# Designing a minibinder against the ribosome maturation factor RimM

This site on bacterial RimM posed a mixed chemical problem. Aromatic and aliphatic side chains lay among acidic loops and exposed backbone groups, so a binder had to cover nonpolar surface while leaving polar groups with partners or access to water. The starting point was a 68-residue minibinder with a short strand and three helices.

Target sequence: MTATSPYLELGYVARAHGLRGEVAIRALDPASETLDTVDRIWVRTRAGVEREMRLEALRPTPKEDIVVLEGVESRNDAEALVGAKVFVFREDLEPPAEGEFFQGDLVGLDAVDANGNALGRVEEIWTTGEVPNLVIRASGREELVVPFADEFVPTVDLEARRIVIHPPEYVEAGRKGAESGGGPEDAE

Starting binder: MKKKPFKIKKFTFEDLYIFFKMVTLEEFEKRLYEAEKAYEKDPTPENRAKAKSMKIFYAFFKSKKEAR

This is the structural model for those sequences.
């Protein structure tokens, strides 16, 4: 996926649901609520057939959204869609405000330092701390956790698929009494 | 569990400044200690991320307090 695509990949059709053509759609990001906000999706079947489909109804569950799609009226119709990739139209989403980003545009960016040296790729975003954190990984290196803030992330270049990182400087502080034990990361 | 937001905001320098005005260094140290203890007790990826994030912010905040 590129930042210039008219579509954002959201998930896939996991299974047919029931006998009247409902499908279960599982988001790639299981916390996403995007389907609640749109009235159409773009669907790419396993056979490569692509088409717009209108959402007629949606019923969320903790793991999946059960969806009625226009024209999908039987279990056979629904089963033909199993494994299909599901996208939303970028133009149907409220555009990100200044300084705001879709998570789907950030995952996969190539991370570099201020000198252009490769640091890895953004693989995960953790939103449960004080600020969002990017998790950057490269083969054979320890993961880099970076707060998503100006001090640590001066530049996000979605057209180049690149993100500039000022790697955090860790204070290597042992606990009080480090002589008697390891640091927090060594504890069991 | 709350669903993750589809959009996220990069914190500005102003956002960080406001945060630092609201939280004393002593409170930061307490929060860091609590996050590290939580990770030690229950080493989930979420608790690891919280502890690492707090450690990074503590170092940054302390550095800003010592700079001119």
């Amino acid at each position: 996926m590129t930042a210039t695509s008219p579509y954002l990949e959201l998930g896939y059709v996991a299974r047919a649901h029931g006998l009247r053509g409902e499908v279960a759609i599982r988001a790639l990001d299981p916390a996403s609520e995007t389907l609640d906000t749109v009235d159409r999706i773009w669907v790419r079947t396993r056979a490569g057939v692509e088409r717009e489909m209108r959402l007629e109804a949606l019923r969320p569950t903790p793991k999946e959204d059960i969806v009625v799609l226009e024209g999908v009226e039987s279990r056979n119709d629904a089963e033909a869609l199993v494994g299909a990739k599901v996208f939303v139209f970028r133009e149907d989403l409220e555009p990100p405000a200044e300084g705001e980003f879709f998570q789907g545009d950030l995952v996969g960016l190539d991370a570099v330092d201020a000198n252009g040296n490769a640091l890895g790729r953004v693989e995960e975003i953790w939103t449960t701390g004080e600020v969002p954190n990017l998790v950057i990984r490269a083969s054979g290196r320890e993961e880099l956790v970076v707060p998503f803030a100006d001090e640590f992330v001066p530049t996000v270049d979605l057209e180049a698929r690149r993100i500039v990182i000022h790697p955090p400087e860790y204070v290597e502080a042992g606990r009080k009494g480090a002589e008697s034990g390891g640091g927090p990361e060594d504890a069991e | 569990m709350k669903k993750k937001p589809f959009k996220i905001k990069k914190f500005t320098f102003e956002d960080l400044y406001i945060f630092f005005k609201m939280v004393t260094l002593e409170e930061f140290e307490k929060r860091l200690y609590e996050a590290e203890k939580a990770y030690e007790k229950d080493p989930t990826p979420e608790n690891r991320a919280k502890a690492k994030s707090m450690k990074i912010f503590y170092a940054f905040f302390k550095s800003k307090k010592e700079a001119r």

All structures and outcomes here were computed, not measured, with each effect judged by comparing predicted interfaces. Each candidate was made from, and compared with, the best design up to that point, called the parent. Changes were always in the binder.

## 1. Valine in place of Ile56

Ile56, in the third helix, rested against the target's Pro147, Phe152 and Pro168. With valine there, predicted affinity stayed about the same, and the parent was kept. Valine reached the same residues plus the target's Tyr170, suggesting that a smaller branched side chain could cover this hydrophobic patch.

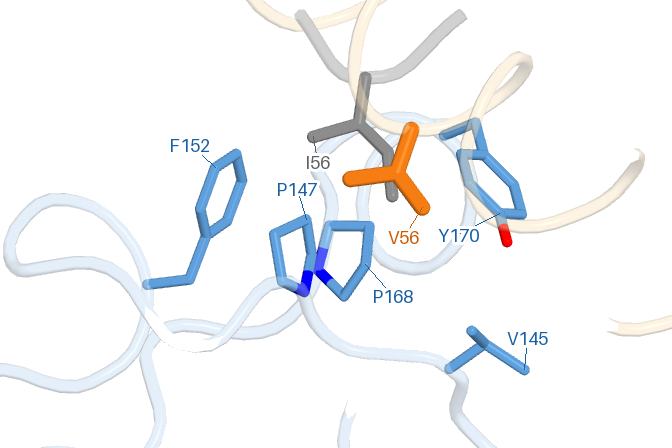
Valine (orange) in place of Ile56 (gray), with target residues in blue, including Pro147, Phe152, Pro168 and Tyr170. In every panel, a dashed line is a polar contact in that particular model; a bond that most other predictions lack is treated as absent in the text.

## 2. Methionine in place of Phe19, glutamine in place of Lys55

Phe19, in the first helix, touched the target's Glu130, while Lys55, in the third, had no consistent partner. The double change was predicted to bind better and became the parent.

Met19 met the target's Val131. Gln55 lay along the target's Tyr170, Val171 and Glu172, making a backbone-to-backbone hydrogen bond with Val171. The binder's Leu32 and Glu36 also engaged that stretch, although its Phe13 lost a backbone hydrogen bond to the target's Asp150. Recruiting this loop plausibly helped, but neither change was tested alone.

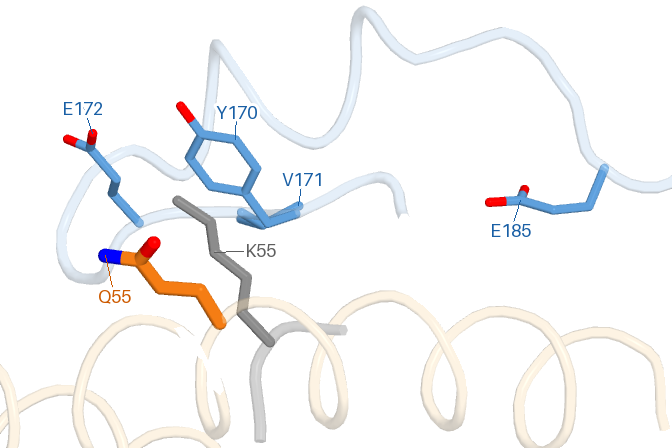
Glutamine in place of Lys55, with the target's Tyr170, Val171 and Glu172.

## 3. Leucine in place of Phe60

Phe60, late in the third helix, contacted the target's Glu151 and Phe152. Leucine was computed to be roughly neutral and was not adopted. It kept both contacts, so an aromatic ring seemed unnecessary here. Elsewhere, the binder's Arg48 lost its packing against the target's Glu143.

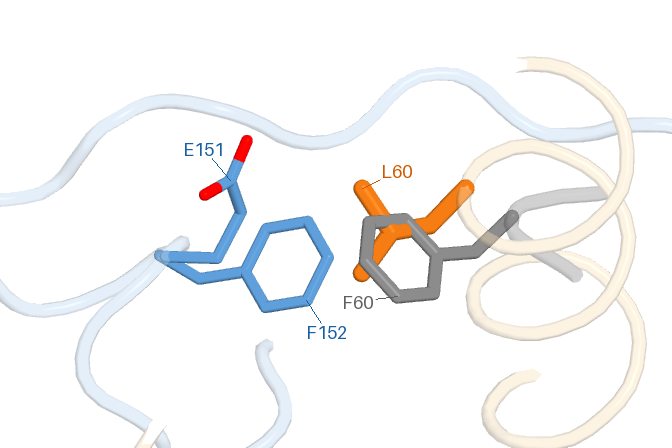
Leucine in place of Phe60, with the target's Glu151 and Phe152.

## 4. Glutamate in place of Pro5

Pro5, in the opening loop, hydrogen-bonded through its backbone to the target's Gln103. Predicted affinity hardly moved, and the parent stood. Glutamate made the same bond, as might be expected of a contact that did not use the side chain.

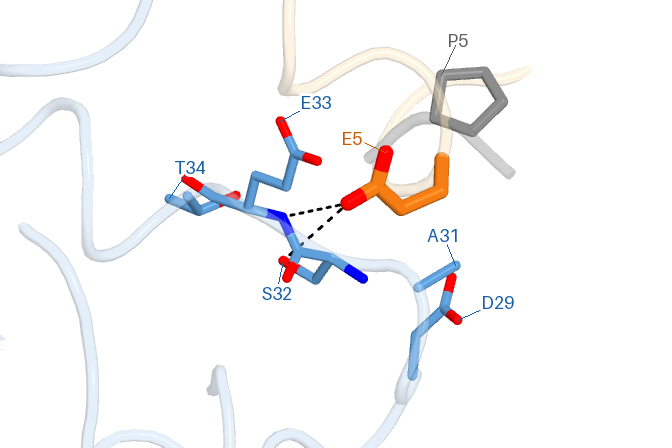
Glutamate in place of Pro5, with the target's Asp29, Ala31, Ser32, Glu33 and Thr34.

## 5. Phenylalanine in place of Leu16, proline in place of Glu36

Leu16, in the first helix, touched the target's Ala149. Glu36, in the second, lay against the target's Glu172 and Ala173 and hydrogen-bonded to the latter's backbone. Predicted affinity fell, and both changes were dropped.

Phe16 contacted the target's Val131 instead, and Pro36 had no lasting partner. A new salt bridge from the binder's Lys7 to the target's Glu100 did not offset the loss. Proline removed a hydrogen bond and may have disturbed the helix, though the bulkier Phe16 could also have been responsible.

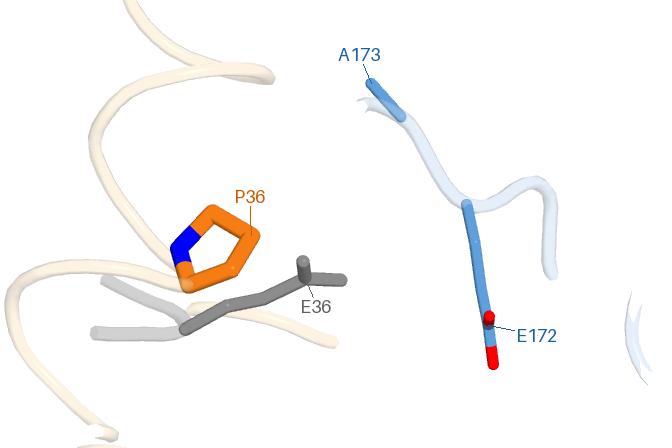
Proline in place of Glu36, with the target's Glu172 and Ala173.

## 6. Arginine in place of Lys7

Lys7, on the strand, hydrogen-bonded to the backbone of the target's Glu94 and touched its Pro96, Glu100, Phe101 and Phe102. This candidate was predicted to bind about as well as the parent, which was retained.

Arginine kept the hydrogen bond and formed a salt bridge with Glu100, but left Pro96 and Phe101. The binder's Phe6 gained contacts with the target's Leu10 and Asp29, while its Pro5 lost the bond to the target's Gln103. Gains and losses may have cancelled.

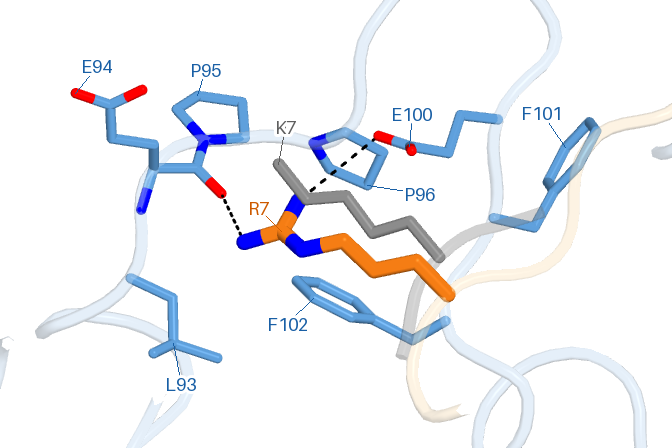
Arginine in place of Lys7, with the target's Glu94, Pro96, Glu100 and Phe102.

## 7. Phenylalanine in place of Arg48

Arg48, in the third helix, formed a salt bridge with the target's Glu143 but also sat near its positively charged Arg137. The change made little difference to predicted affinity and was set aside. Phenylalanine only grazed the target's Glu143 and Val145. Removing the charge probably gave up an attraction and a repulsion together.

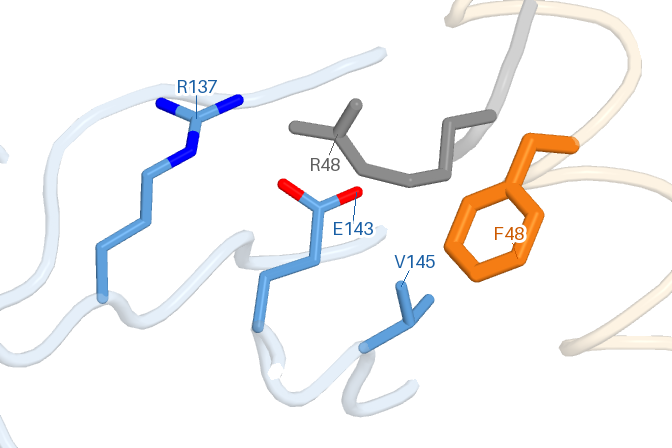
Phenylalanine in place of Arg48, with the target's Arg137, Glu143 and Val145.

## 8. Serine in place of Phe6, phenylalanine in place of Lys9

Phe6, just before the strand, nestled among the target's Leu8, Val88, Leu93 and Phe102 and shared a backbone hydrogen bond with its Gln103. Lys9, on the strand, only brushed the target. Together the changes were computed to be about neutral, and neither was kept.

Serine preserved the backbone bond but lost the hydrophobic contacts. Phe9 lay on the target's Ala97, Gly99 and Glu100, and the binder's Lys3 gained salt bridges to the target's Asp36 and Asp65. These gains might have masked a cost of removing the Phe6 ring.

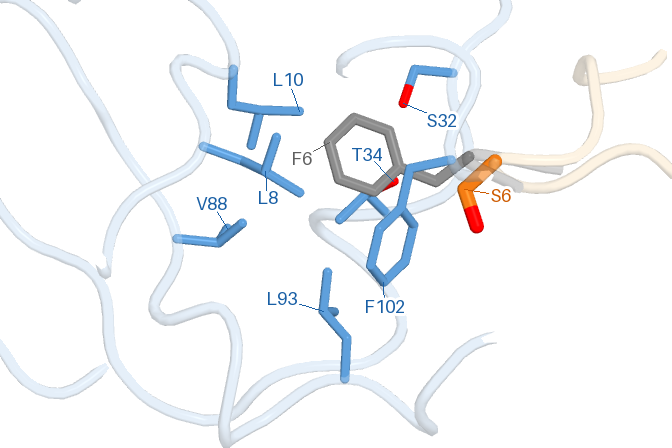
Serine in place of Phe6, with the target's Leu8, Val88, Leu93 and Phe102.

## 9. Tyrosine in place of Phe20, asparagine in place of Phe57

Phe20, in the first helix, touched the target's Glu130, and Phe57, in the third, covered the target's Val131 and Pro147. Predicted affinity was essentially level, so the parent stayed.

The binder shifted on the target, exchanging several contacts elsewhere. Tyr20 had no stable partner, while Asn57 hydrogen-bonded to the backbone of Glu130 and Val131. Polar contacts may have replaced nonpolar ones, but the shift made individual effects hard to read.

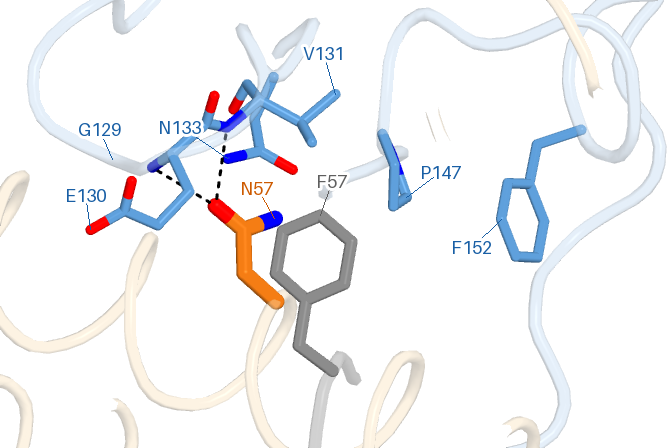
Asparagine in place of Phe57, with the target's Glu130, Val131 and Pro147.

## 10. Arginine in place of Ile8, methionine in place of Leu16

Ile8, on the strand, paired its backbone with the target's Phe101 and set its side chain among the target's Gln103, Leu106, Ile125, Pro132 and Phe148. Leu16 touched the target's Ala149. This candidate was predicted to bind far worse and was discarded.

The binder could not be placed reliably, leaving no new contacts to interpret. Forcing a long, charged side chain into a mostly hydrophobic pocket was the likeliest cause, although a contribution from Met16 could not be excluded.

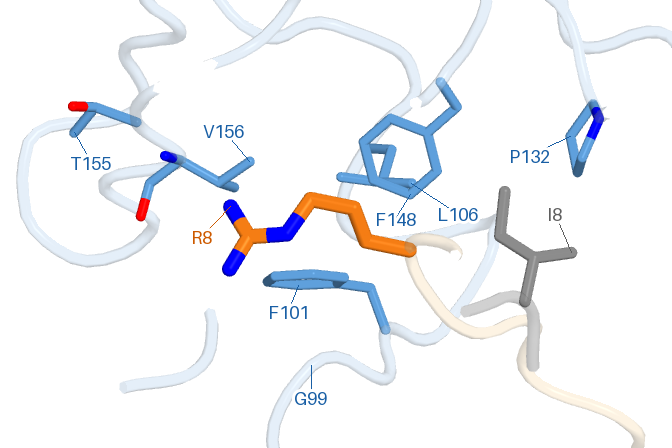
Arginine in place of Ile8, laid onto the parent's pose, with the target's Phe101, Leu106, Pro132 and Phe148.

## 11. Tyrosine in place of Lys4, isoleucine in place of Lys7

Lys4, in the opening loop, formed a salt bridge with the target's Asp29. Lys7 bonded to the backbone of the target's Glu94 and lay across its Pro96 and Glu100 to Phe102. No appreciable change in predicted affinity followed, and the parent was kept.

Tyr4 made no persistent contact, and Ile7 retained only Glu100 and Phe102. Both lost polar interactions seemed dispensable, perhaps because water competed for them.

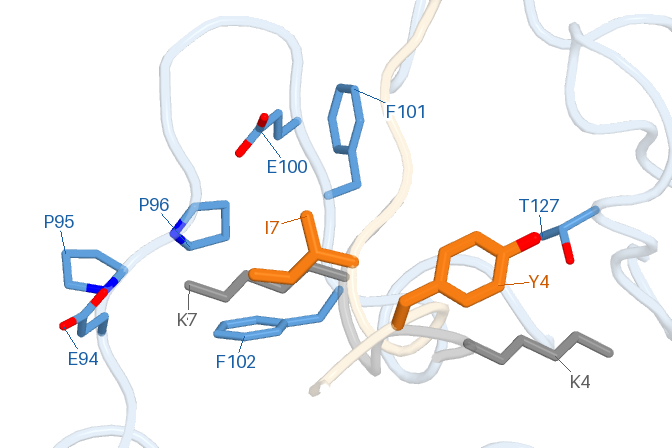
Isoleucine in place of Lys7 and tyrosine in place of Lys4, with the target's Glu94, Glu100, Phe102 and Thr127.

## 12. Valine in place of Ile8

Ile8 occupied the pocket lined by the target's Gln103, Leu106, Ile125, Pro132 and Phe148. Valine was predicted to bind about equally well and was not carried forward. It lost Leu106 and Ile125 but kept the rest, including the backbone bond to the target's Phe101. The pocket apparently tolerated a smaller nonpolar residue, though new contacts from the binder's Phe6 and Arg48 may have compensated.

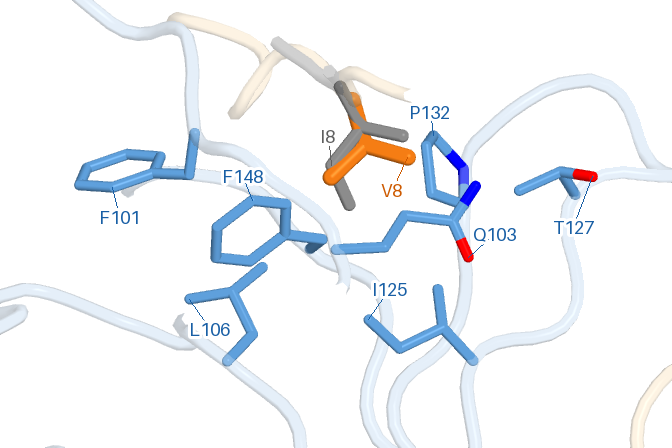
Valine in place of Ile8, with the target's Leu106, Ile125, Pro132 and Phe148.

## 13. Valine in place of Ala49

Ala49, in the third helix, touched only the target's Trp126. Predicted affinity rose, and this candidate became the parent. Valine kept Trp126 and also reached the target's Asn133 and Val145. Its two extra methyl groups probably filled space between the helix and the target's strands.

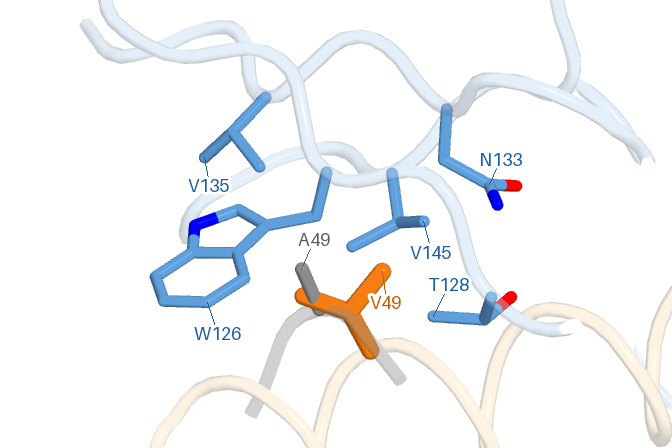
Valine in place of Ala49, with the target's Trp126, Asn133 and Val145.

## 14. Valine in place of Lys37, alanine in place of Val49

Lys37, in the second helix, had no regular contact with the target, whereas Val49 touched the target's Trp126, Asn133 and Val145. The pair was computed to be unfavorable, and the parent remained.

Val37 found no partner either, and Ala49 was back to Trp126 alone. This mirrored the previous candidate and pointed to lost packing at position 49, although valine's low helix propensity could have added a cost at position 37.

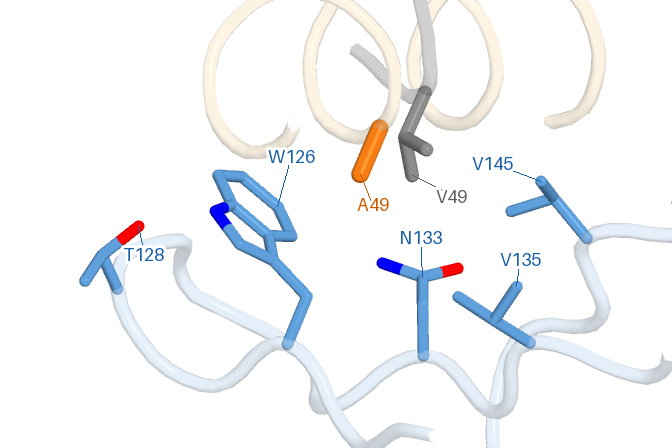
Alanine in place of Val49, with the target's Trp126, Asn133 and Val145.

## 15. Arginine in place of Lys7, valine in place of Ile56

In this parent, Lys7 bonded to the backbone of the target's Glu94 and touched its Pro96, Phe101 and Phe102. Ile56 contacted the target's Pro147, Phe152, Pro168 and Tyr170. The combination was predicted to bind better, and both changes were kept.

Arg7 retained the hydrogen bond and added a salt bridge to the target's Glu100, while Val56 kept all of isoleucine's partners. The binder's Phe6 gained the target's Leu10 and Asp29, and the binder's Glu29 reached the target's Ala173. Each change had been neutral alone on an earlier parent, and the contacts did not clearly explain the difference.

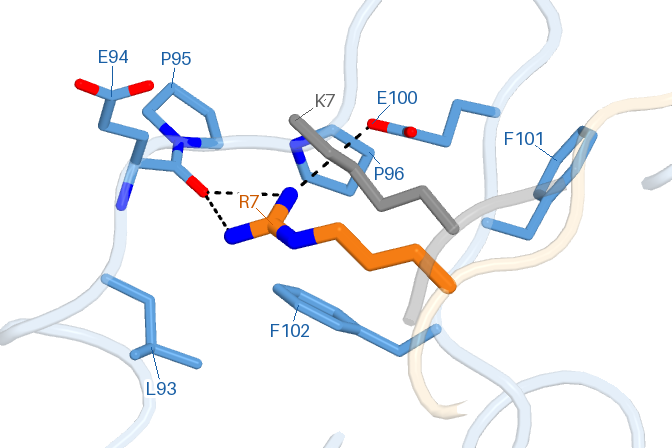
Arginine in place of Lys7, with the target's Glu94, Glu100, Phe101 and Phe102.

## What this target wants from a binder

Candidate 15 was the best overall and was predicted to bind far better than the starting design. It carried Arg7, Met19, Val49, Gln55 and Val56.

Final binder: MKKKPFRIKKFTFEDLYIMFKMVTLEEFEKRLYEAEKAYEKDPTPENRVKAKSMQVFYAFFKSKKEAR

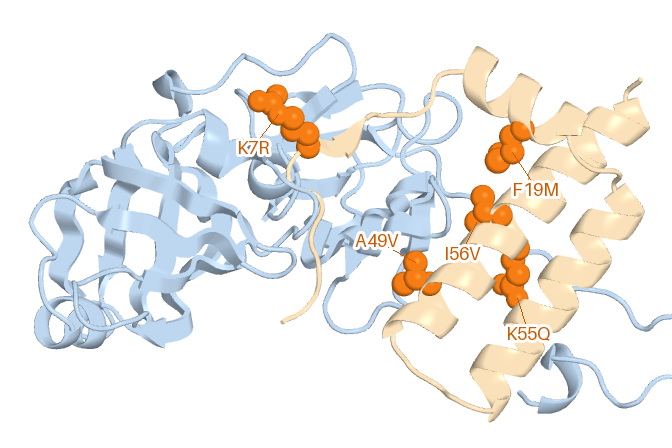
The final complex, with the target pale blue, the binder pale orange and side chains that differ from the start as orange spheres.

The predictions favored a binder anchored by backbone hydrogen bonds from positions 6, 8, 10 and 11, with a branched nonpolar residue, isoleucine or valine, at position 8. Nearby, the binder's Arg7 and Lys10 paired with the target's Glu100 and Asp150, although adding or removing a salt bridge often made little difference.

Along the third helix, they favored valine over alanine at position 49. Hydrophobic contacts from positions 56, 57 and 60 extended the interface with some latitude: isoleucine or valine served at 56, and phenylalanine or leucine at 60. The best design also held the target's loop from Tyr170 to Ala173 through the binder's Gln55 backbone and Glu36 side chain, an arrangement that arrived together with Met19.

The predictions argued against shrinking position 49. Less certainly, since these were tested only alongside changes to Leu16, they argued against a charge at position 8 and proline at position 36, which also made keeping Leu16 the cautious choice.